Engineer: The site on this TNFR-Cys domain-containing protein from Cyprininae mixes greasy side chains with charges of both signs, so a nanobody must cover the former without stranding the latter.

The target sequence is SCLVRTYTNAPNGFTECLPCSVCDPSDGLRVKQICTLISDTVCGPLPGYYCIDLLSNCKRAMKHSSCSPGQYISQTGTEFRDTVCDDCPAGSYSDGTFCKLHTK

The starting nanobody is QVQLQESGGGLVQAGGSLRLSCTTSGLTLSTSDLSWFRQAPGEEREFVGAIVGRGGRTDYADSVKGRFTISRDNAKNTFYLQMNSLKTEDTAVYYCAARPLVGSSSSGLEVYWGQGTQVTVSS

The predicted pose of the binder on its target:
């Protein structure tokens, strides 16, 4: 059987014990599932962050971008994608979230 | 149709410097997450650093902070890894990778990888 803080990815099969992953908040991460004897730790991004580690599990995350004045959020960021910002249409204004008409 | 190709690897003495290039086609650098990874023999592939978004925000693994710098040249469709103060522990195959942030793919999760370039740091 595996030692403390290790896991196997194959129950009762021949395999090496693997060290449990750590979700370091300084890397933008939080624990989504704790490590068990048969399952590694599952990390996810902190609230308002998305994963920038392009491997199969989230090992690094960054905060979602803010939109600039004159832009709005056209797509909200997810755990794996940054915020998408677009320019407001002519005749409207934004402080970085949504467009407001100048008049009326 | 997205392609990534690393270049600039080789043999260098400890304390030396090396610059890797990743030439891309079929994507827009300024709207993609761009990353470098490395893999030593017998180890898992590990994150080295990233440059992301229009603002070019960067992040690095703790083991390389202060020694490695990622940059990009959007006009040349190329991004770089400048490696300074190299250590024998930096010996690995280095891979570039990209994930488009805005595109036609509904999944938004496609990741494109280069073939890798060997960096060997001798003592």

Analyst: Structures and binding changes here all come from computer prediction, not measurement. Numbering runs sequentially along each chain, with no antibody scheme. Each round edits the baseline, the best binder so far.

Engineer: What happens with glycine in place of Arg99 and isoleucine in place of Val111, both in CDR3?

Analyst: Predicted binding is sharply reduced. Arg99 hydrogen-bonds to the target's backbone at Cys51 and Phe80, and both original residues rest against its Leu54. The variant has no reliable pose. Losing arginine's reach is a plausible cause, but the edits aren't separated.

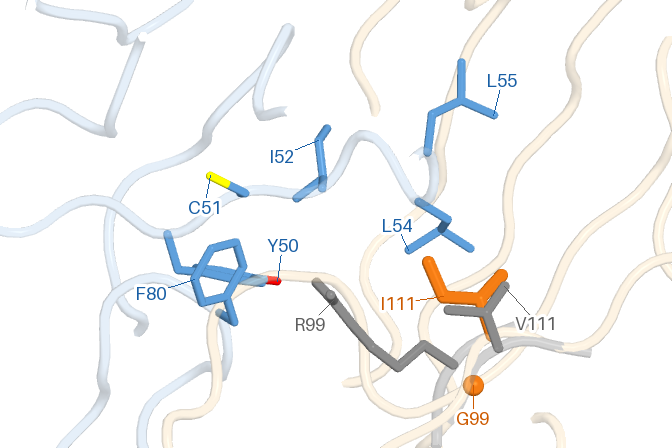
Gly99 and Ile111, overlaid on the earlier pose near target Cys51, Leu54 and Phe80, with old side chains gray, new ones orange and target residues blue. These views use one predicted model apiece and draw its polar contacts as dashes; a bond that most other predictions lack is treated as absent in the text.

Engineer: And valine in place of Asp33 in CDR1, with proline in place of Leu109 in CDR3?

Analyst: Predicted binding is unchanged. Position 33 trades a hydrogen bond to target Tyr50 for nonpolar contact with Ile52 and Leu54, perhaps an even exchange. Proline meets target Phe80, as leucine does.

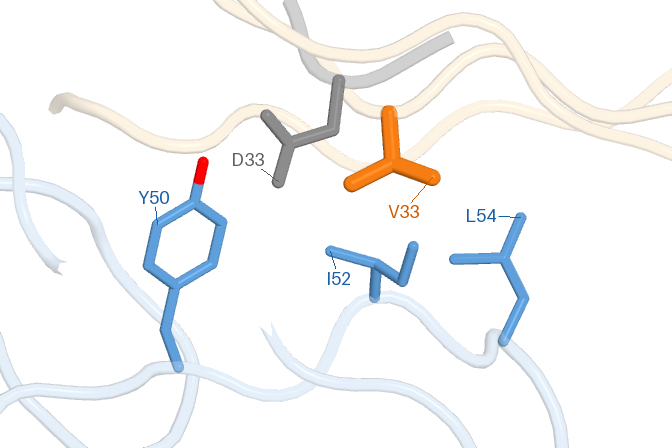
Valine in place of Asp33, near target Tyr50, Ile52 and Leu54.

Engineer: What about arginine in place of Leu101 in CDR3?

Analyst: The calculation shows no preference. Leucine lies against target Asp82, while arginine touches Val84 and hydrogen-bonds to Gln75. It also approaches the target's positive Arg81, which may cancel any gain.

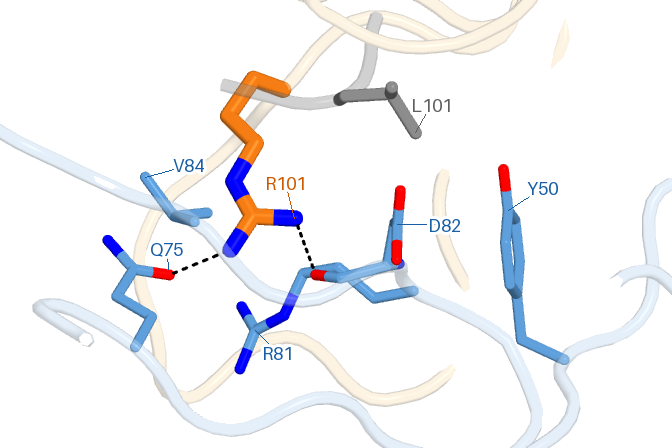
Arginine in place of Leu101, near target Gln75, Arg81, Asp82 and Val84.

Engineer: Tryptophan in place of Ala50, in CDR2?

Analyst: That is predicted to impair binding. Alanine only grazes target Ile52, and with tryptophan no dependable pose emerges. The ring is probably too bulky for the space.

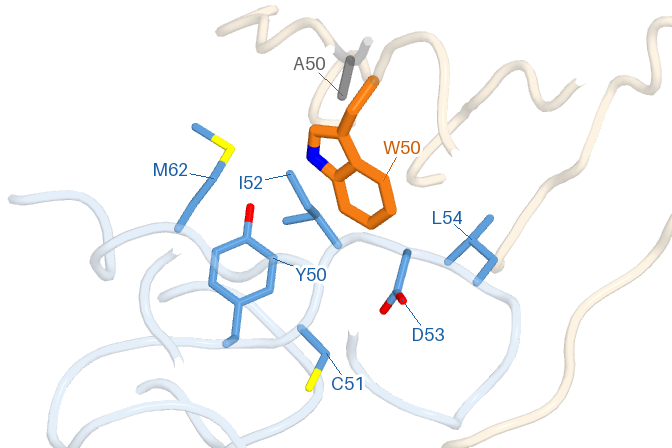
Tryptophan in place of Ala50, near target Ile52, Asp53 and Met62.

Engineer: Next, arginine in place of Val102 and serine in place of Gly103, in CDR3?

Analyst: The pair is predicted to strengthen binding and becomes the baseline. Valine just brushes target Val84. Arginine lies along it, hydrogen-bonds to the Cys85 backbone and forms a salt bridge with Asp86, suiting both its long stem and its charged tip. Serine adds only a faint touch on target Arg81.

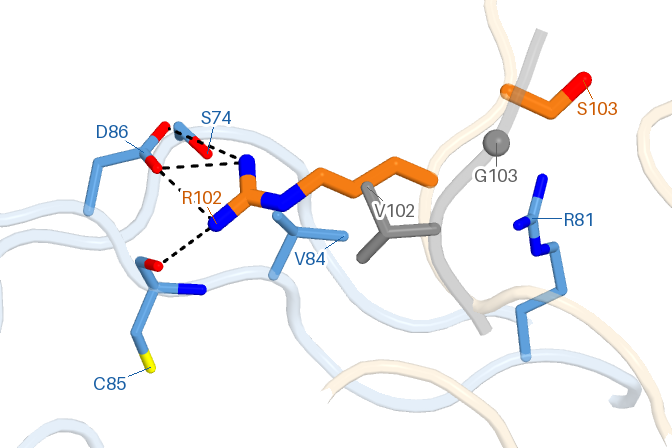
Arginine in place of Val102 and serine in place of Gly103, near target Arg81, Val84, Cys85 and Asp86.

Engineer: How about glutamine in place of Arg57 in CDR2, with arginine in place of Ser103?

Analyst: These are strongly disfavored by the calculation. Arg57 lies on target Met62, hydrogen-bonds to Ser65 and the Lys63 backbone, and pairs with Asp82. The shorter, neutral glutamine holds none of this. Arg103 also brings positive charge against target Arg81, so either edit could hurt.

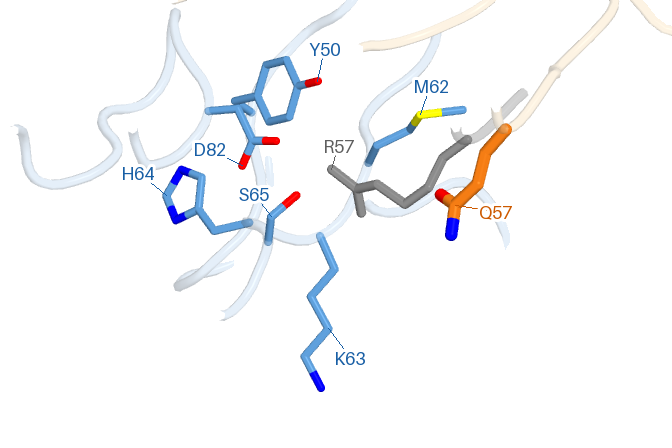
Glutamine in place of Arg57, near target Met62, Lys63, Ser65 and Asp82.

Engineer: Leucine in place of Asp33, and methionine in place of Gly108 in CDR3?

Analyst: Predicted binding holds level. Like valine, leucine leaves target Tyr50 for Ile52 and Leu54. Methionine loses glycine's backbone hydrogen bond to target Arg81 and scarcely touches it. Extra grease brings no net gain here.

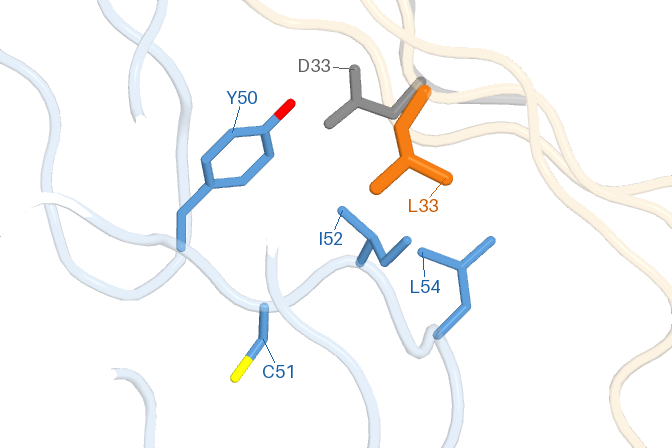
Leucine in place of Asp33, near target Tyr50, Ile52 and Leu54.

Engineer: What of tyrosine in place of Leu101, with valine in place of Arg102?

Analyst: Together they leave predicted binding about the same. Valine gives up arginine's hold on target Val84, Cys85 and Asp86. Tyrosine rests against target Arg81 and Asp82, without leucine's Val84 contact or backbone bond to Arg81. It may compensate, but the contacts don't clearly explain the tie.

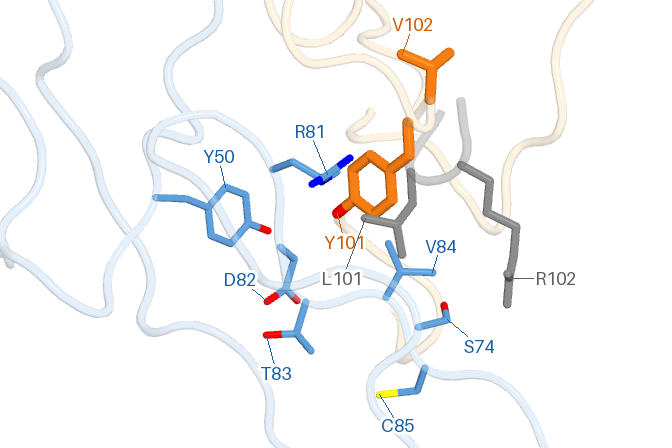
Tyrosine in place of Leu101 and valine in place of Arg102, near target Arg81, Asp82 and Val84.

Engineer: And tryptophan in place of Arg57, with serine in place of Gly108?

Analyst: The combination is predicted to destabilize the complex severely, and no trustworthy pose remains. Tryptophan cannot reproduce arginine's salt bridge to target Asp82. Since position 108 tolerates methionine and the loss of its bond to target Arg81, position 57 is the likelier cause.

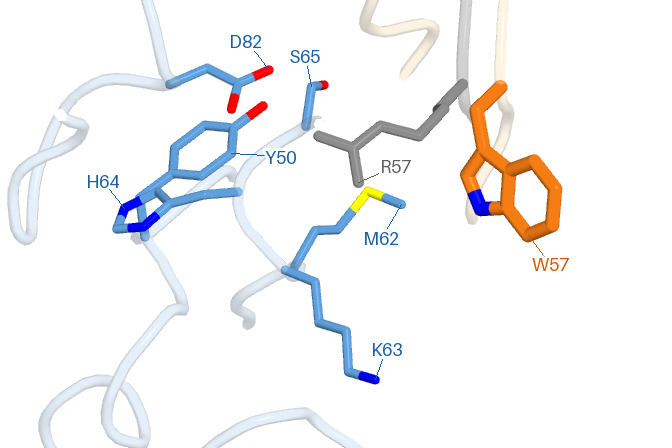
Tryptophan in place of Arg57, near target Met62, Lys63, Ser65 and Asp82.

Engineer: What does glycine in place of Ser103 do alone?

Analyst: It makes no real difference to predicted binding, so serine stays. Only a faint touch on target Arg81 goes at this position, although binder Arg102 also loses its bond to target Cys85. This points to Arg102 as the source of that pair's earlier gain.

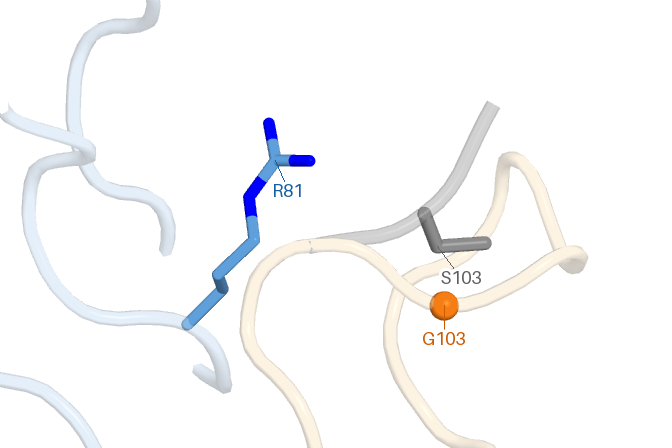
Glycine in place of Ser103, near target Arg81.

Engineer: Glycine in place of Ser35 in CDR1, and asparagine in place of Arg57?

Analyst: They are predicted to weaken binding. Asparagine keeps the contact with target Met62 but loses the polar links to Lys63, Ser65 and Asp82. Position 35 hardly meets the target as either residue, which again suggests the missing arginine matters.

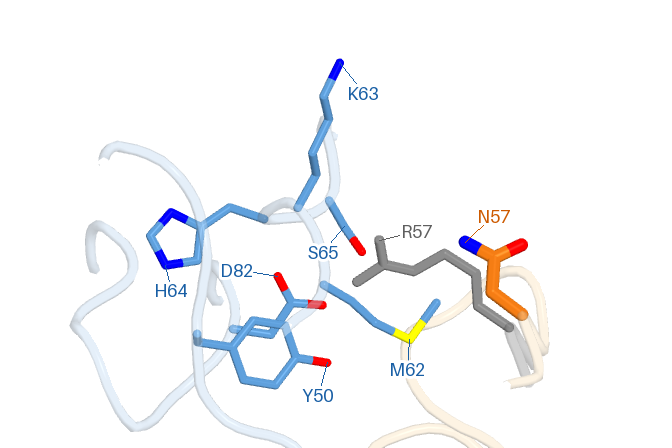
Asparagine in place of Arg57, near target Met62, Lys63, Ser65 and Asp82.

Engineer: How does leucine in place of Ala98 in CDR3 fare?

Analyst: Predicted binding stays put. Alanine skims target Leu54, and leucine finds no lasting contact, so its added bulk apparently goes unused.

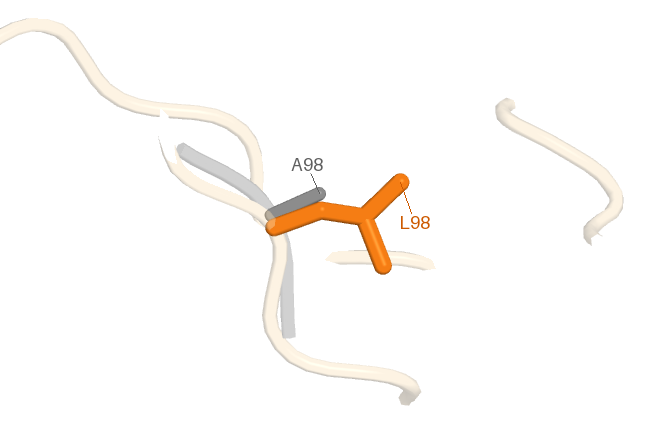
Leucine in place of Ala98, with no target residue close enough to draw.

Engineer: Now arginine in place of Gly55 in CDR2, with valine in place of Arg102?

Analyst: Predicted binding is reduced. Where glycine makes no steady contact, Arg55 hydrogen-bonds to target Ser68 and the Ser66 backbone. Valine, however, gives up the links to target Cys85 and Asp86. That loss may dominate, though Val102 is tolerated alongside Tyr101, so Arg55 could share the blame.

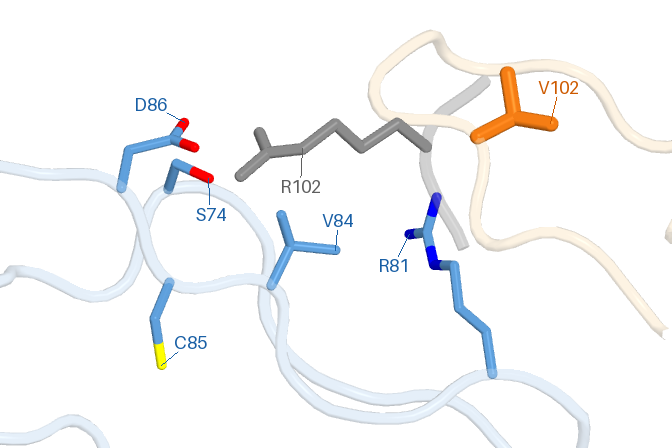
Valine in place of Arg102, near target Arg81, Val84, Cys85 and Asp86.

Engineer: Phenylalanine in place of Leu109?

Analyst: The calculation favors neither. Leucine sits against target Phe80, while phenylalanine barely reaches it. With proline also tolerated, this position seems undemanding.

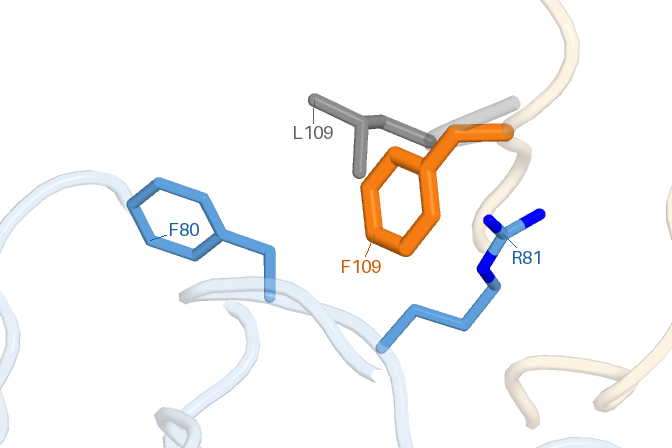
Phenylalanine in place of Leu109, near target Phe80 and Arg81.

Engineer: And glutamate in place of Pro100, in CDR3?

Analyst: Predicted binding is essentially unchanged. Both residues only graze target Arg81. Glutamate forms no salt bridge, so an opposite charge nearby is apparently not enough.

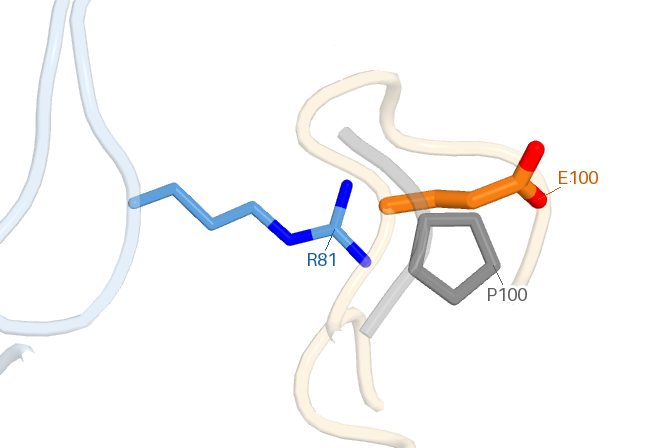
Glutamate in place of Pro100, near target Arg81.

Engineer: What about asparagine in place of Asp33, with glycine in place of Asp59 in CDR2?

Analyst: These are predicted to improve binding, and both enter the baseline. Asn33 leaves target Tyr50 to hydrogen-bond with the Ile52 backbone and touch Leu54. Unlike aspartate, its amide can donate to a backbone carbonyl. Gly59 gives up a salt bridge with target Arg60 and most contact with Ile52. Shedding negative charge near target Asp53 might help, but neither edit is isolated.

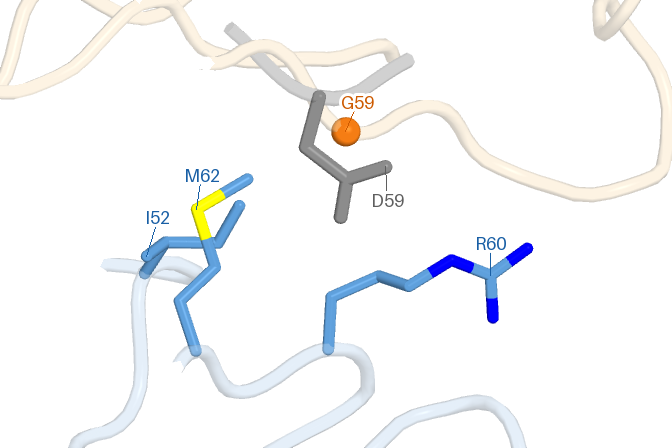
Glycine in place of Asp59, near target Ile52, Arg60 and Met62.

Engineer: Asparagine in place of Ser35?

Analyst: It is predicted to stabilize the complex and is carried forward. Serine scarcely reaches target Ile52 and Leu54. Asparagine hydrogen-bonds to the backbone of both and nestles against Leu54, while binder Phe37 regains contact with target Asp53. The longer amide seems well sized for this loop.

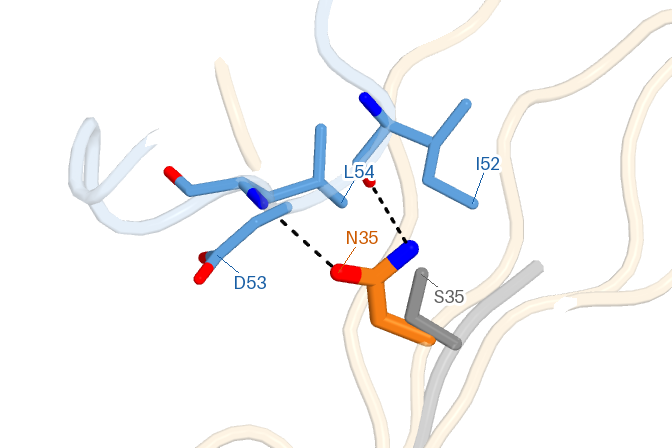
Asparagine in place of Ser35, near target Ile52, Asp53 and Leu54.

Engineer: And glutamine in place of Asn33, with serine in place of Asn35?

Analyst: Predicted binding is greatly reduced, so both asparagines stay. Glutamine shifts the hydrogen bond from the target's Ile52 backbone to Cys51 and touches Tyr50 as well as Leu54. Serine keeps a bond to Ile52 but loses Leu54. Undoing the Asn35 gain likely explains part of the drop, and glutamine's extra length may add to it.

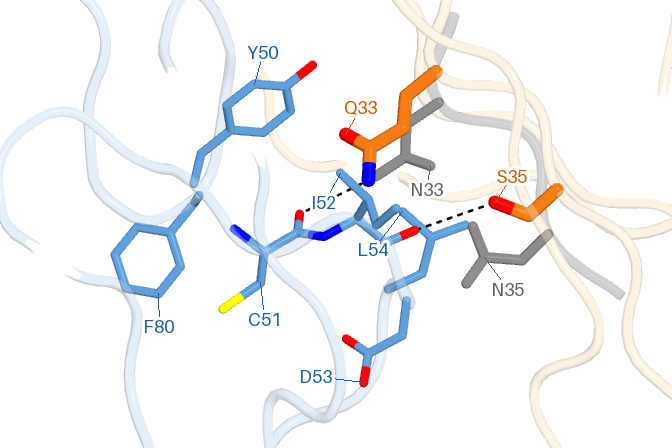
Glutamine in place of Asn33 and serine in place of Asn35, near target Cys51, Ile52 and Leu54.

Engineer: Which design stands best overall?

Analyst: The one carrying Asn33, Asn35, Gly59, Arg102 and Ser103. Its predicted binding is much improved over the start, though the modelled interface is only moderately confident.

Its sequence is QVQLQESGGGLVQAGGSLRLSCTTSGLTLSTSNLNWFRQAPGEEREFVGAIVGRGGRTGYADSVKGRFTISRDNAKNTFYLQMNSLKTEDTAVYYCAARPLRSSSSSGLEVYWGQGTQVTVSS

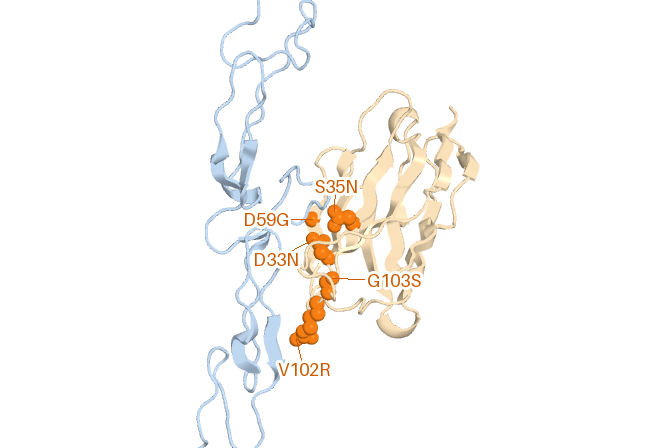
The whole final complex, with the target pale blue, the binder pale orange and side chains that differ from the start as orange spheres.

Engineer: So what does this target want from a binder?

Analyst: The predictions favor short amides at binder positions 33 and 35, bonding to the backbone of the target's Ile52 to Leu54 loop, with the clearest evidence for Asn35. The binder's framework residues Phe37, Phe47 and Trp113 cover that loop and the adjoining Leu55, though no edit tests them.

They also favor binder arginines with specific target partners: Arg57 with Asp82 and Ser65, Arg99 with the Phe80 backbone, and Arg102 with Asp86. Replacements of Arg57 and Arg99 are all disfavored, though each comes with a second edit, while Arg102 can go when Tyr101 is present.

The calculation argues against tryptophan at binder position 50 and, less certainly, added positive charge beside target Arg81. Larger nonpolar side chains at binder positions 33, 98 and 109 bring no predicted gain. What it favors is a polar group of the right length to reach its partner.